Fitting a nanobody to the helices of FAM136A

A helical surface that mixes hydrocarbon, neutral polar and acidic side chains poses a chemical problem: a binder must cover the greasy parts without leaving buried polar groups short of partners. The site considered here, on the protein FAM136A from Xenopus laevis, is such a surface.

Target sequence: MAEEHQNRLQNAVDSMVKSLERDNIRKMQGKMFRCSAQCCEDNGASMQQVHHCIERCHTPLAQAQSLVTTELERFQNRLSRCTMNCSDQAKDAFDSGSKEAQVKAQLEGCVIKCAEEHMNLIPSMTKKLKDALAQADK

Starting nanobody: EVQLLESGGGLVQPGGSLRLSCAASGFTSFVYSLSWVRQAPGKGPEWVSGIQVLFGNTYYADSVKGRFTISRDNSKNTLYLQMNSLRAEDTAVYYCAKSNGGNVRTLDFDYRGQGTLVTVSS

The two are predicted to dock like this:
């Protein structure tokens, strides 16, 4: 039961990341390569100057990928806190004399709710990231 | 349960090549990094190379750039390190390691395998 909901959440996050790569990150990667090619056209530049030029071309893509990574880390940490709270509540119920089977069912239901609530956050997180990536691409 | 199993170590002459593998399983994170870390006899651990699995960006320590290539087979969840132009100073136990988040260049990892010995000697 809880495993099914967690797998669906993983799949939804994977789908979101694929969409962000296809629609936003891939375009920025193309810009990075064109920028890098231009660095190689300056016959008067030293080898070090060419390498630094190319490094600068990578900065916008690196920053865009960092935005996605940071938001997913925040999402992952938020889910972890939700499930830890479920564990704390289950421990409290057990310490208060609830039967083991009842505590297990409560824990599973709580974890399922965490997954469902985080599933519901994916559309707004996707919009936030697409907006941020569009701004970074300017 | 997270499991990291390294293989492919051995004895090789200077200038030779080896390919290390790390079978990884049991991860439930959306964002994490996989790395190769080595420890030579009598020395502390040294980060060698890593991959951030979300976008597949790869990173290398300066001491191995141009000689080592990290890669990952997502279908088998296997991490590889192709080591070329090996030198005596590359002799070490090589560990596969996992760390949470996007920080690839770290020795602060959550899990580490048992290691595989690479010996570079004439």
């Amino acid at each position: 039961m809880a495993e099914e909901h967690q797998n669906r959440l993983q799949n939804a996050v994977d789908s979101m990341v694929k969409s962000l790569e296809r629609d936003n990150i891939r375009k920025m990667q193309g810009k990075m390569f064109r920028c890098s090619a231009q660095c190689c056209e300056d016959n008067g530049a030293s080898m070090q100057q060419v390498h630094h030029c190319i490094e600068r071309c990578h900065t916008p893509l690196a920053q865009a990928q960092s935005l996605v990574t940071t938001e997913l880390e925040r999402f992952q940490n938020r889910l972890s806190r939700c499930t830890m709270n479920c564990s704390d509540q289950a421990k409290d119920a057990f310490d208060s004399g609830s039967k083991e089977a009842q505590v297990k069912a409560q824990l599973e239901g709580c974890v399922i709710k965490c997954a469902e609530e985080h599933m519901n956050l994916i559309p707004s997180m996707t919009k936030k990231l697409k907006d941020a990536l569009a701004q970074a691409d300017k | 349960e997270v499991q990291l199993l390294e293989s492919g170590g051995g004895l090789v002459q200077p200038g030779g090549s080896l390919r290390l593998s790390c079978a990884a399983s049991g991860f439930t994170s959306f964002v994490y990094s996989l790395s190769w870390v080595r420890q030579a006899p009598g020395k502390g651990p040294e980060w060698v190379s890593g991959i951030q699995v979300l976008f597949g960006n790869t990173y290398y320590a300066d001491s191995v750039k141009g000689r080592f290539t990290i890669s990952r087979d997502n279908s088998k969840n296997t991490l590889y390190l192709q080591m070329n132009s090996l030198r005596a100073e590359d002799t070490a136990v090589y560990y596969c390691a996992k760390s949470n988040g996007g920080n690839v260049r770290t020795l602060d990892f959550d899990y580490r395998g048992q290691g595989t010995l690479v010996t570079v000697s004439s």

Residues are numbered sequentially along each chain, not by an antibody scheme. Every structure and outcome below is a computed prediction, not a laboratory measurement.

What does tyrosine in place of Phe55, in the binder's CDR2 loop, do? It makes a far poorer predicted binder. Phe55 rests against the target's Gln65 and Val68, whereas the tyrosine design finds no reliable placement, perhaps because the added hydroxyl is costly to bury.

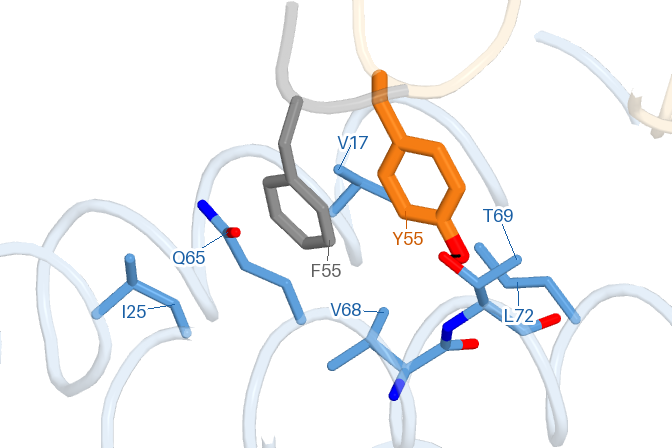
Tyrosine (orange) in place of Phe55 (gray), with target residues including Gln65 and Val68 in blue. Only one of the repeated predictions is pictured each time, with dashes for its possible hydrogen bonds; a bond that most other predictions lack is treated as absent in the text.

How does a design fare with glutamine in place of Phe55 and, in CDR3, arginine in place of Asn100 and lysine in place of Gly102? It underperforms badly in silico. The ring's packing is gone and no trustworthy pose emerges, so blame cannot be divided among the edits.

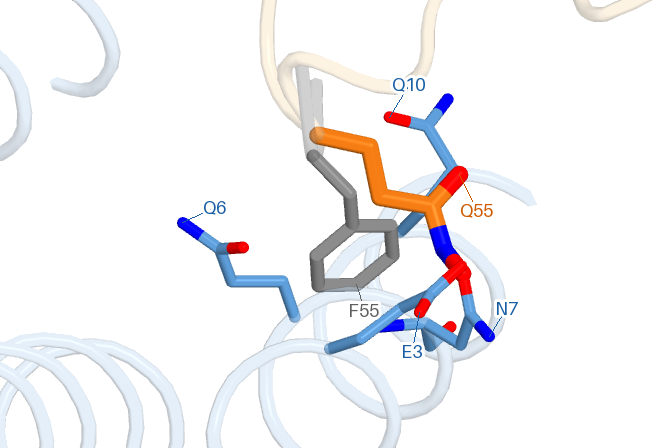
Glutamine in place of Phe55, with the old binder laid onto the new pose, by target Glu3, Gln6, Asn7 and Gln10.

What about methionine in place of Gln52 and isoleucine in place of Leu54, both in CDR2, with alanine in place of Gly101 in CDR3? Together they are predicted to weaken binding. Ile54 keeps the target's Val17 and Leu72 but loses Thr69, and the binder's Gly102 loses its backbone hydrogen bond to target Glu73. Met52 and Ala101, like their predecessors, only graze the target.

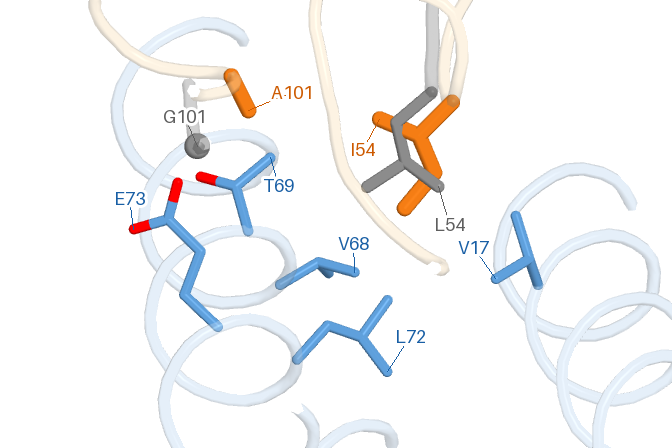
Isoleucine in place of Leu54 and alanine in place of Gly101, with target Val17, Thr69, Leu72 and Glu73.

And glutamine in place of Phe55 on its own? By the score it is far inferior to the start, still the best design so far. The pose becomes uncertain, suggesting that this version of the binder depends on the ring's nonpolar packing.

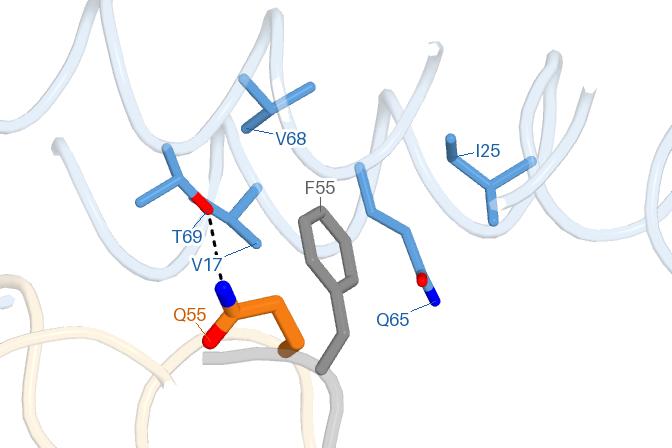
Glutamine in place of Phe55, near target Gln65, Val68 and Thr69.

What follows from glutamate in place of Ser29 in CDR1, alanine in place of Gly101 and lysine in place of Gly102? The design is a better predicted binder, and all three edits are kept. Glu29 lies against the target's Gln76, which serine only brushed. Ala101 now supplies the backbone hydrogen bond to target Glu73, while Lys102 packs against that acid, where a positive charge is plausibly welcome. No single edit can claim the gain.

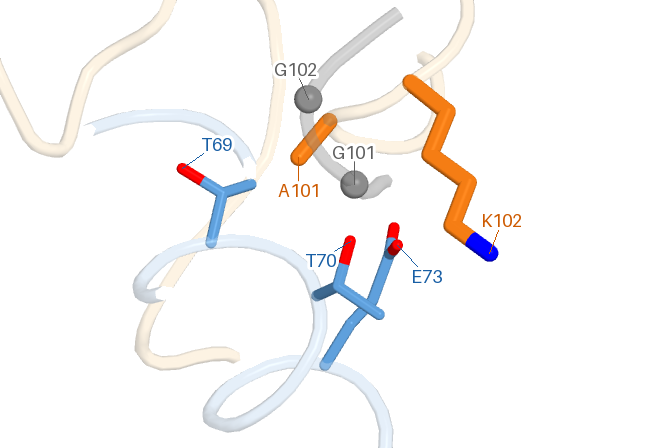
Lysine in place of Gly102 and alanine in place of Gly101, with target Thr69, Thr70 and Glu73.

From there, what do serine in place of Glu29, isoleucine in place of Leu54 and glycine in place of Lys102 do? They are predicted to weaken binding. Each gives up some packing, on the target's Gln76, Thr69 and Glu73 respectively, and the binder's Gln52 loses a hydrogen bond to Thr69.

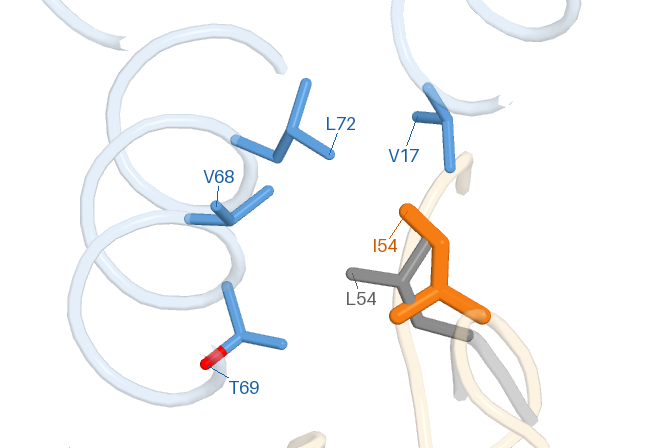
Isoleucine in place of Leu54, among target Val17, Val68, Thr69 and Leu72.

How does the best design so far take glutamine in place of Phe55? The result is a far poorer predicted binder. Without the ring against the target's Ile25, Gln65 and Val68, the nanobody again has no dependable placement.

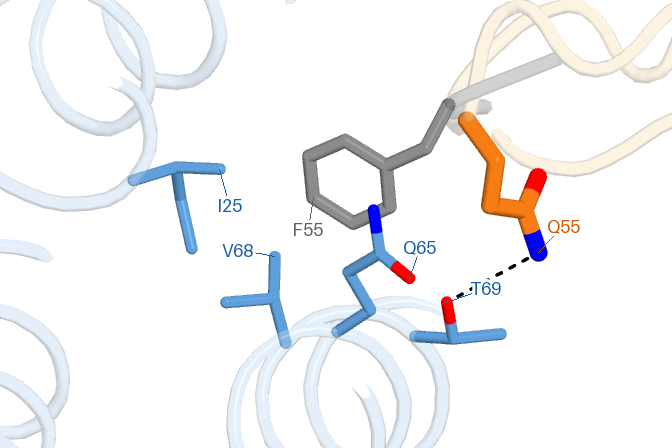
Glutamine in place of Phe55, with target Ile25, Gln65, Val68 and Thr69.

What if glutamine in place of Phe55 comes with isoleucine in place of Leu54 and arginine in place of Asn100? This combination outperforms in silico and becomes the best design so far. Arg100 forms a salt bridge with the target's Glu73, which asparagine hardly reached. Gln55 hydrogen-bonds to target Thr69 and leans on Leu72, while Ile54 keeps only Val17 of leucine's partners. Since glutamine alone does badly, one or both companions seem to provide a setting in which its amide finds a partner.

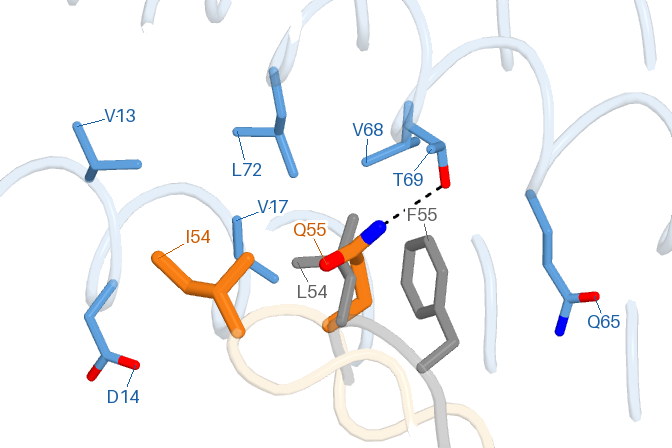
Glutamine in place of Phe55 and isoleucine in place of Leu54, with target Val17, Thr69 and Leu72.

What is the effect of threonine in place of Phe30, in CDR1? It is predicted to weaken binding greatly. Threonine still meets the target's Gln10 and Val13, even adding a hydrogen bond to Gln10, but no longer reaches Phe75. The polar gain apparently cannot repay the lost aromatic packing.

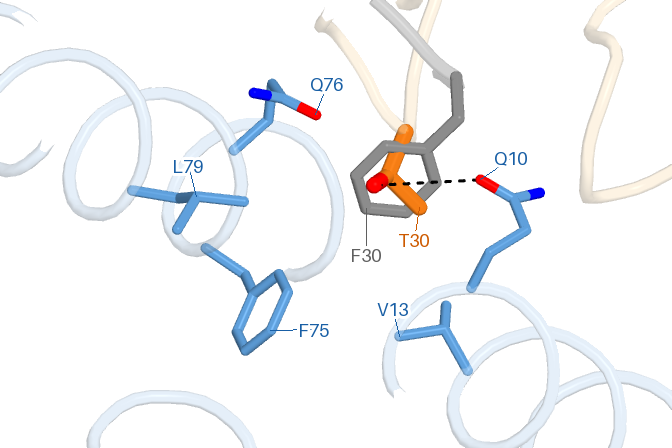
Threonine in place of Phe30, with target Gln10, Val13 and Phe75.

What comes of serine in place of Thr106, in CDR3? It is slightly superior by the score and is carried forward. Neither residue touches the target consistently, so contacts do not explain the gain.

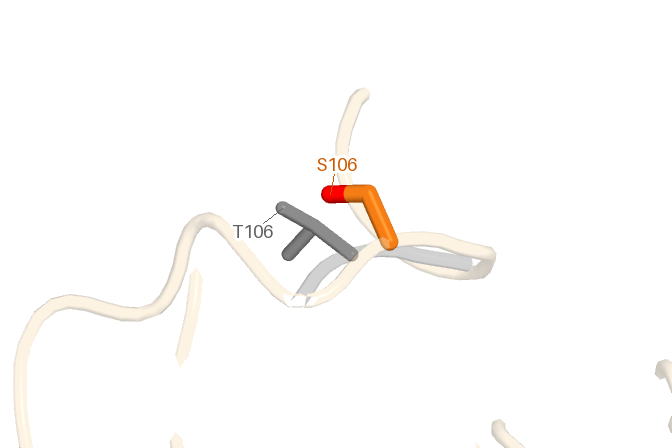
Serine in place of Thr106, with no target residue near enough to draw.

What does phenylalanine in place of Gln55 do now? It yields a poorer predicted binder. The ring returns to the target's Gln65 and Val68, but binder positions 55 and 52 both lose their hydrogen bonds to Thr69. The preferred side chain here evidently depends on the rest of the binder.

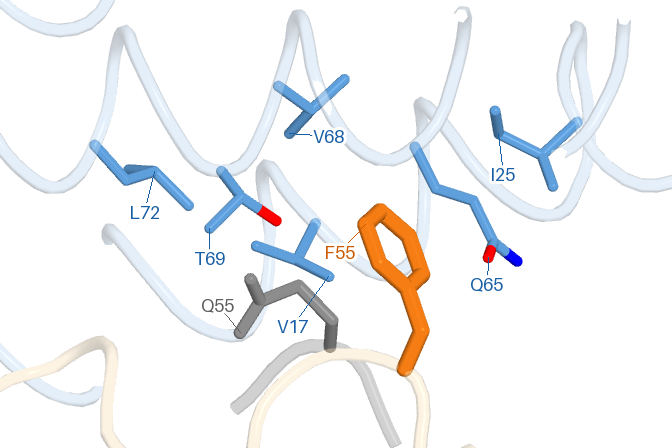
Phenylalanine in place of Gln55, with target Gln65, Val68, Thr69 and Leu72.

And phenylalanine in place of Gln55 together with serine in place of Glu29 and glycine in place of Lys102? This design is far inferior by the score. The hydrogen bonds to the target's Thr69 go again, and so do Glu29's packing on target Gln76 and Arg100's salt bridge to target Glu73, which may explain the steeper fall.

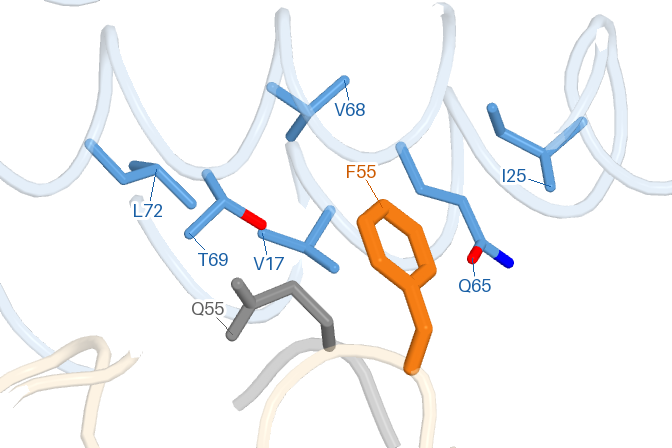
Phenylalanine in place of Gln55, near target Ile25, Gln65 and Val68.

How about asparagine in place of Phe30, glutamate in place of Gln55 and asparagine in place of Arg100? The design underperforms severely in silico. It has no credible pose, plausibly because it removes aromatic packing and a salt bridge while bringing negative charge to an acidic site.

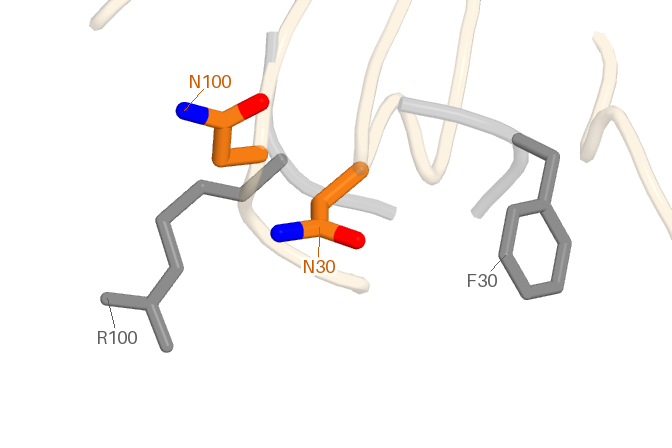
Asparagine in place of both Phe30 and Arg100, with the old binder laid onto the new pose and no target residue close enough to draw.

What happens with aspartate in place of Phe30, tryptophan in place of Val31 and tyrosine in place of Gln55? Binding is predicted to weaken sharply, and the placement is unreliable. Val31, in CDR1, sits against the target's Leu72, Glu73 and Gln76, where tryptophan may be too bulky, though either other edit could be responsible.

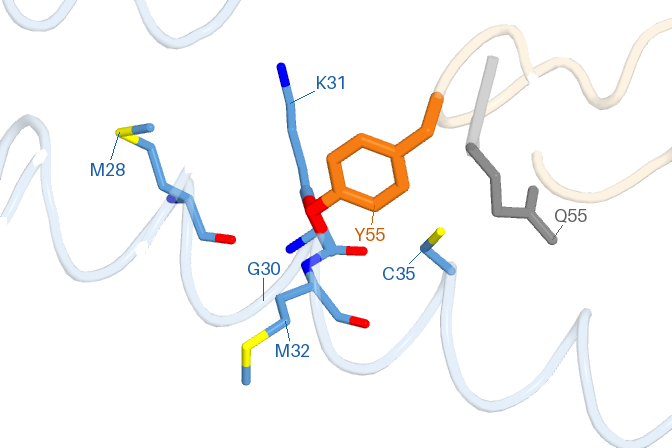
Tyrosine in place of Gln55, with the old binder laid onto the new pose, by target Met28, Lys31 and Met32.

What does histidine in place of Lys102 bring? It is about level by the score and is not adopted. Histidine keeps the contacts with the target's Glu73, spreads onto Ser66, Thr69 and Thr70, and hydrogen-bonds to Thr70. A wider footprint need not improve the prediction.

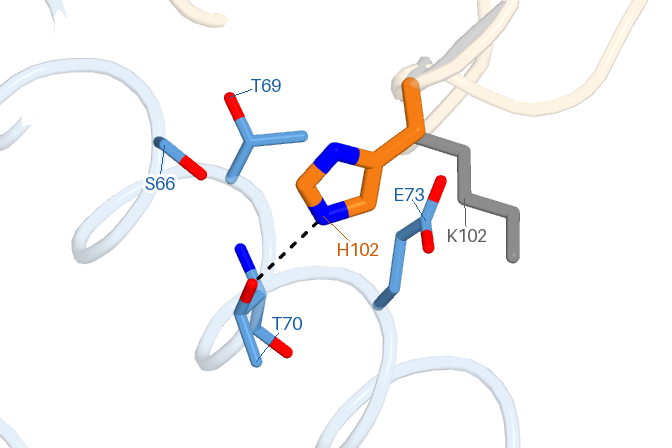
Histidine in place of Lys102, with target Ser66, Thr69, Thr70 and Glu73.

And glycine in place of Lys102? Predicted binding is essentially unchanged, and lysine stays. Glycine retains the backbone hydrogen bond to the target's Glu73, suggesting that the main chain matters more here than the side chain.

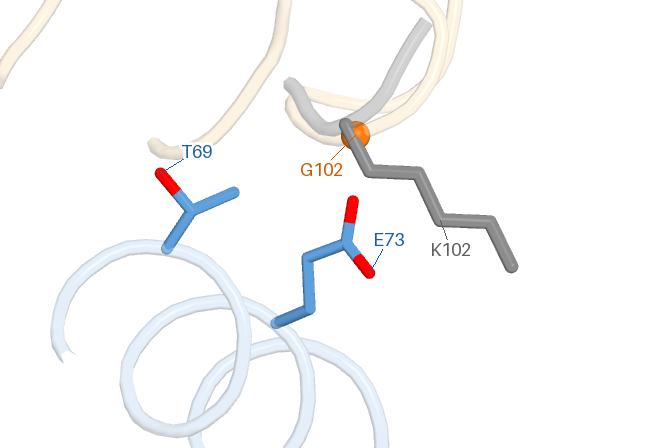
Glycine in place of Lys102, beside target Thr69 and Glu73.

How does threonine in place of Val31 fare? It makes a far poorer predicted binder. Threonine has nearly valine's shape and meets the same target residues, so the cost may lie in burying a hydroxyl beside Leu72. The binder's Gln52 also loses its hydrogen bond to target Thr69.

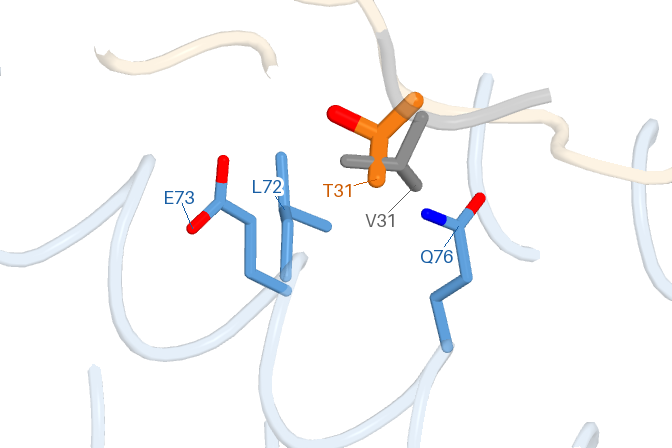
Threonine in place of Val31, with target Leu72, Glu73 and Gln76.

What results from serine in place of Glu29, asparagine in place of Arg100 and glycine in place of Lys102? The design underperforms heavily in silico and has no settled pose. Glycine alone is tolerated, so suspicion falls on the loss of Arg100's salt bridge, Glu29's packing, or the combination.

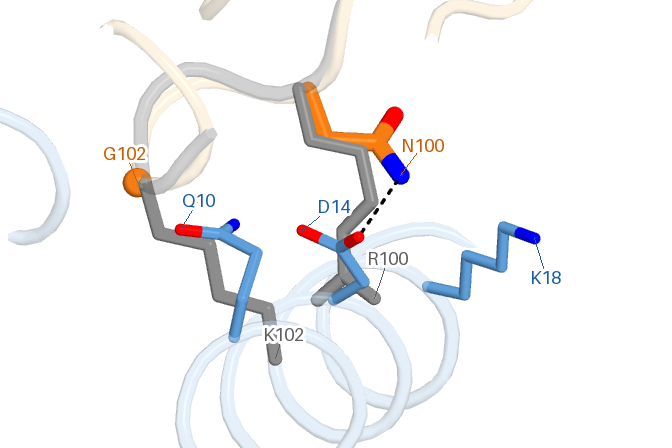
Asparagine in place of Arg100 and glycine in place of Lys102, with the old binder laid onto the new pose, by target Gln10, Asp14 and Lys18.

The best design overall carries Glu29, Ile54, Gln55, Arg100, Ala101, Lys102 and Ser106. It is a far better predicted binder than the start, with a confidently modelled interface.

Its sequence: EVQLLESGGGLVQPGGSLRLSCAASGFTEFVYSLSWVRQAPGKGPEWVSGIQVIQGNTYYADSVKGRFTISRDNSKNTLYLQMNSLRAEDTAVYYCAKSRAKNVRSLDFDYRGQGTLVTVSS

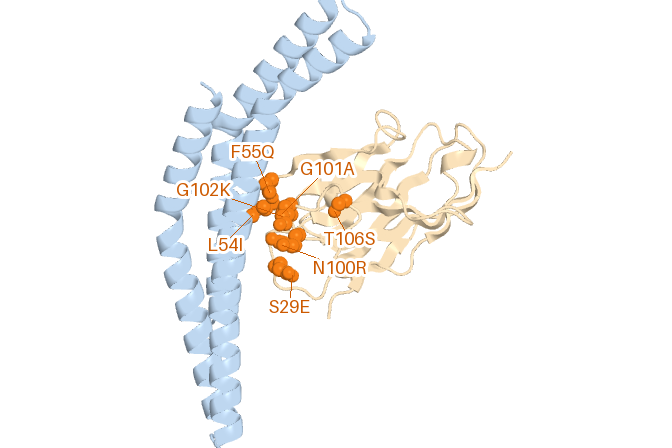
The whole complex, with the target pale blue, the binder pale orange and side chains that differ from the start as orange spheres.

Against this target, the predictions favor a nonpolar pair in CDR1: phenylalanine at 30 against the target's Val13 and Phe75, and valine at 31 against Leu72, both with backbone hydrogen bonds to Gln76. In CDR3 they favor surrounding the target's Glu73 with an arginine at 100 and backbone hydrogen bonds from 101 and 102, where the side chain at 102 can vary. In CDR2 they favor glutamines at 52 and 55 bonding to target Thr69, beside an isoleucine at 54 that ends up against target Val13 and Asp14. The binder's Glu29, Ile54, Arg100 and Ala101 are supported only in combination, and glutamine beats phenylalanine at 55 only in designs that also have Ile54 and Arg100. The things to avoid are polar side chains at 30 or 31, tyrosine at 55, and edits that dismantle the bonds to the target's Thr69 and Glu73.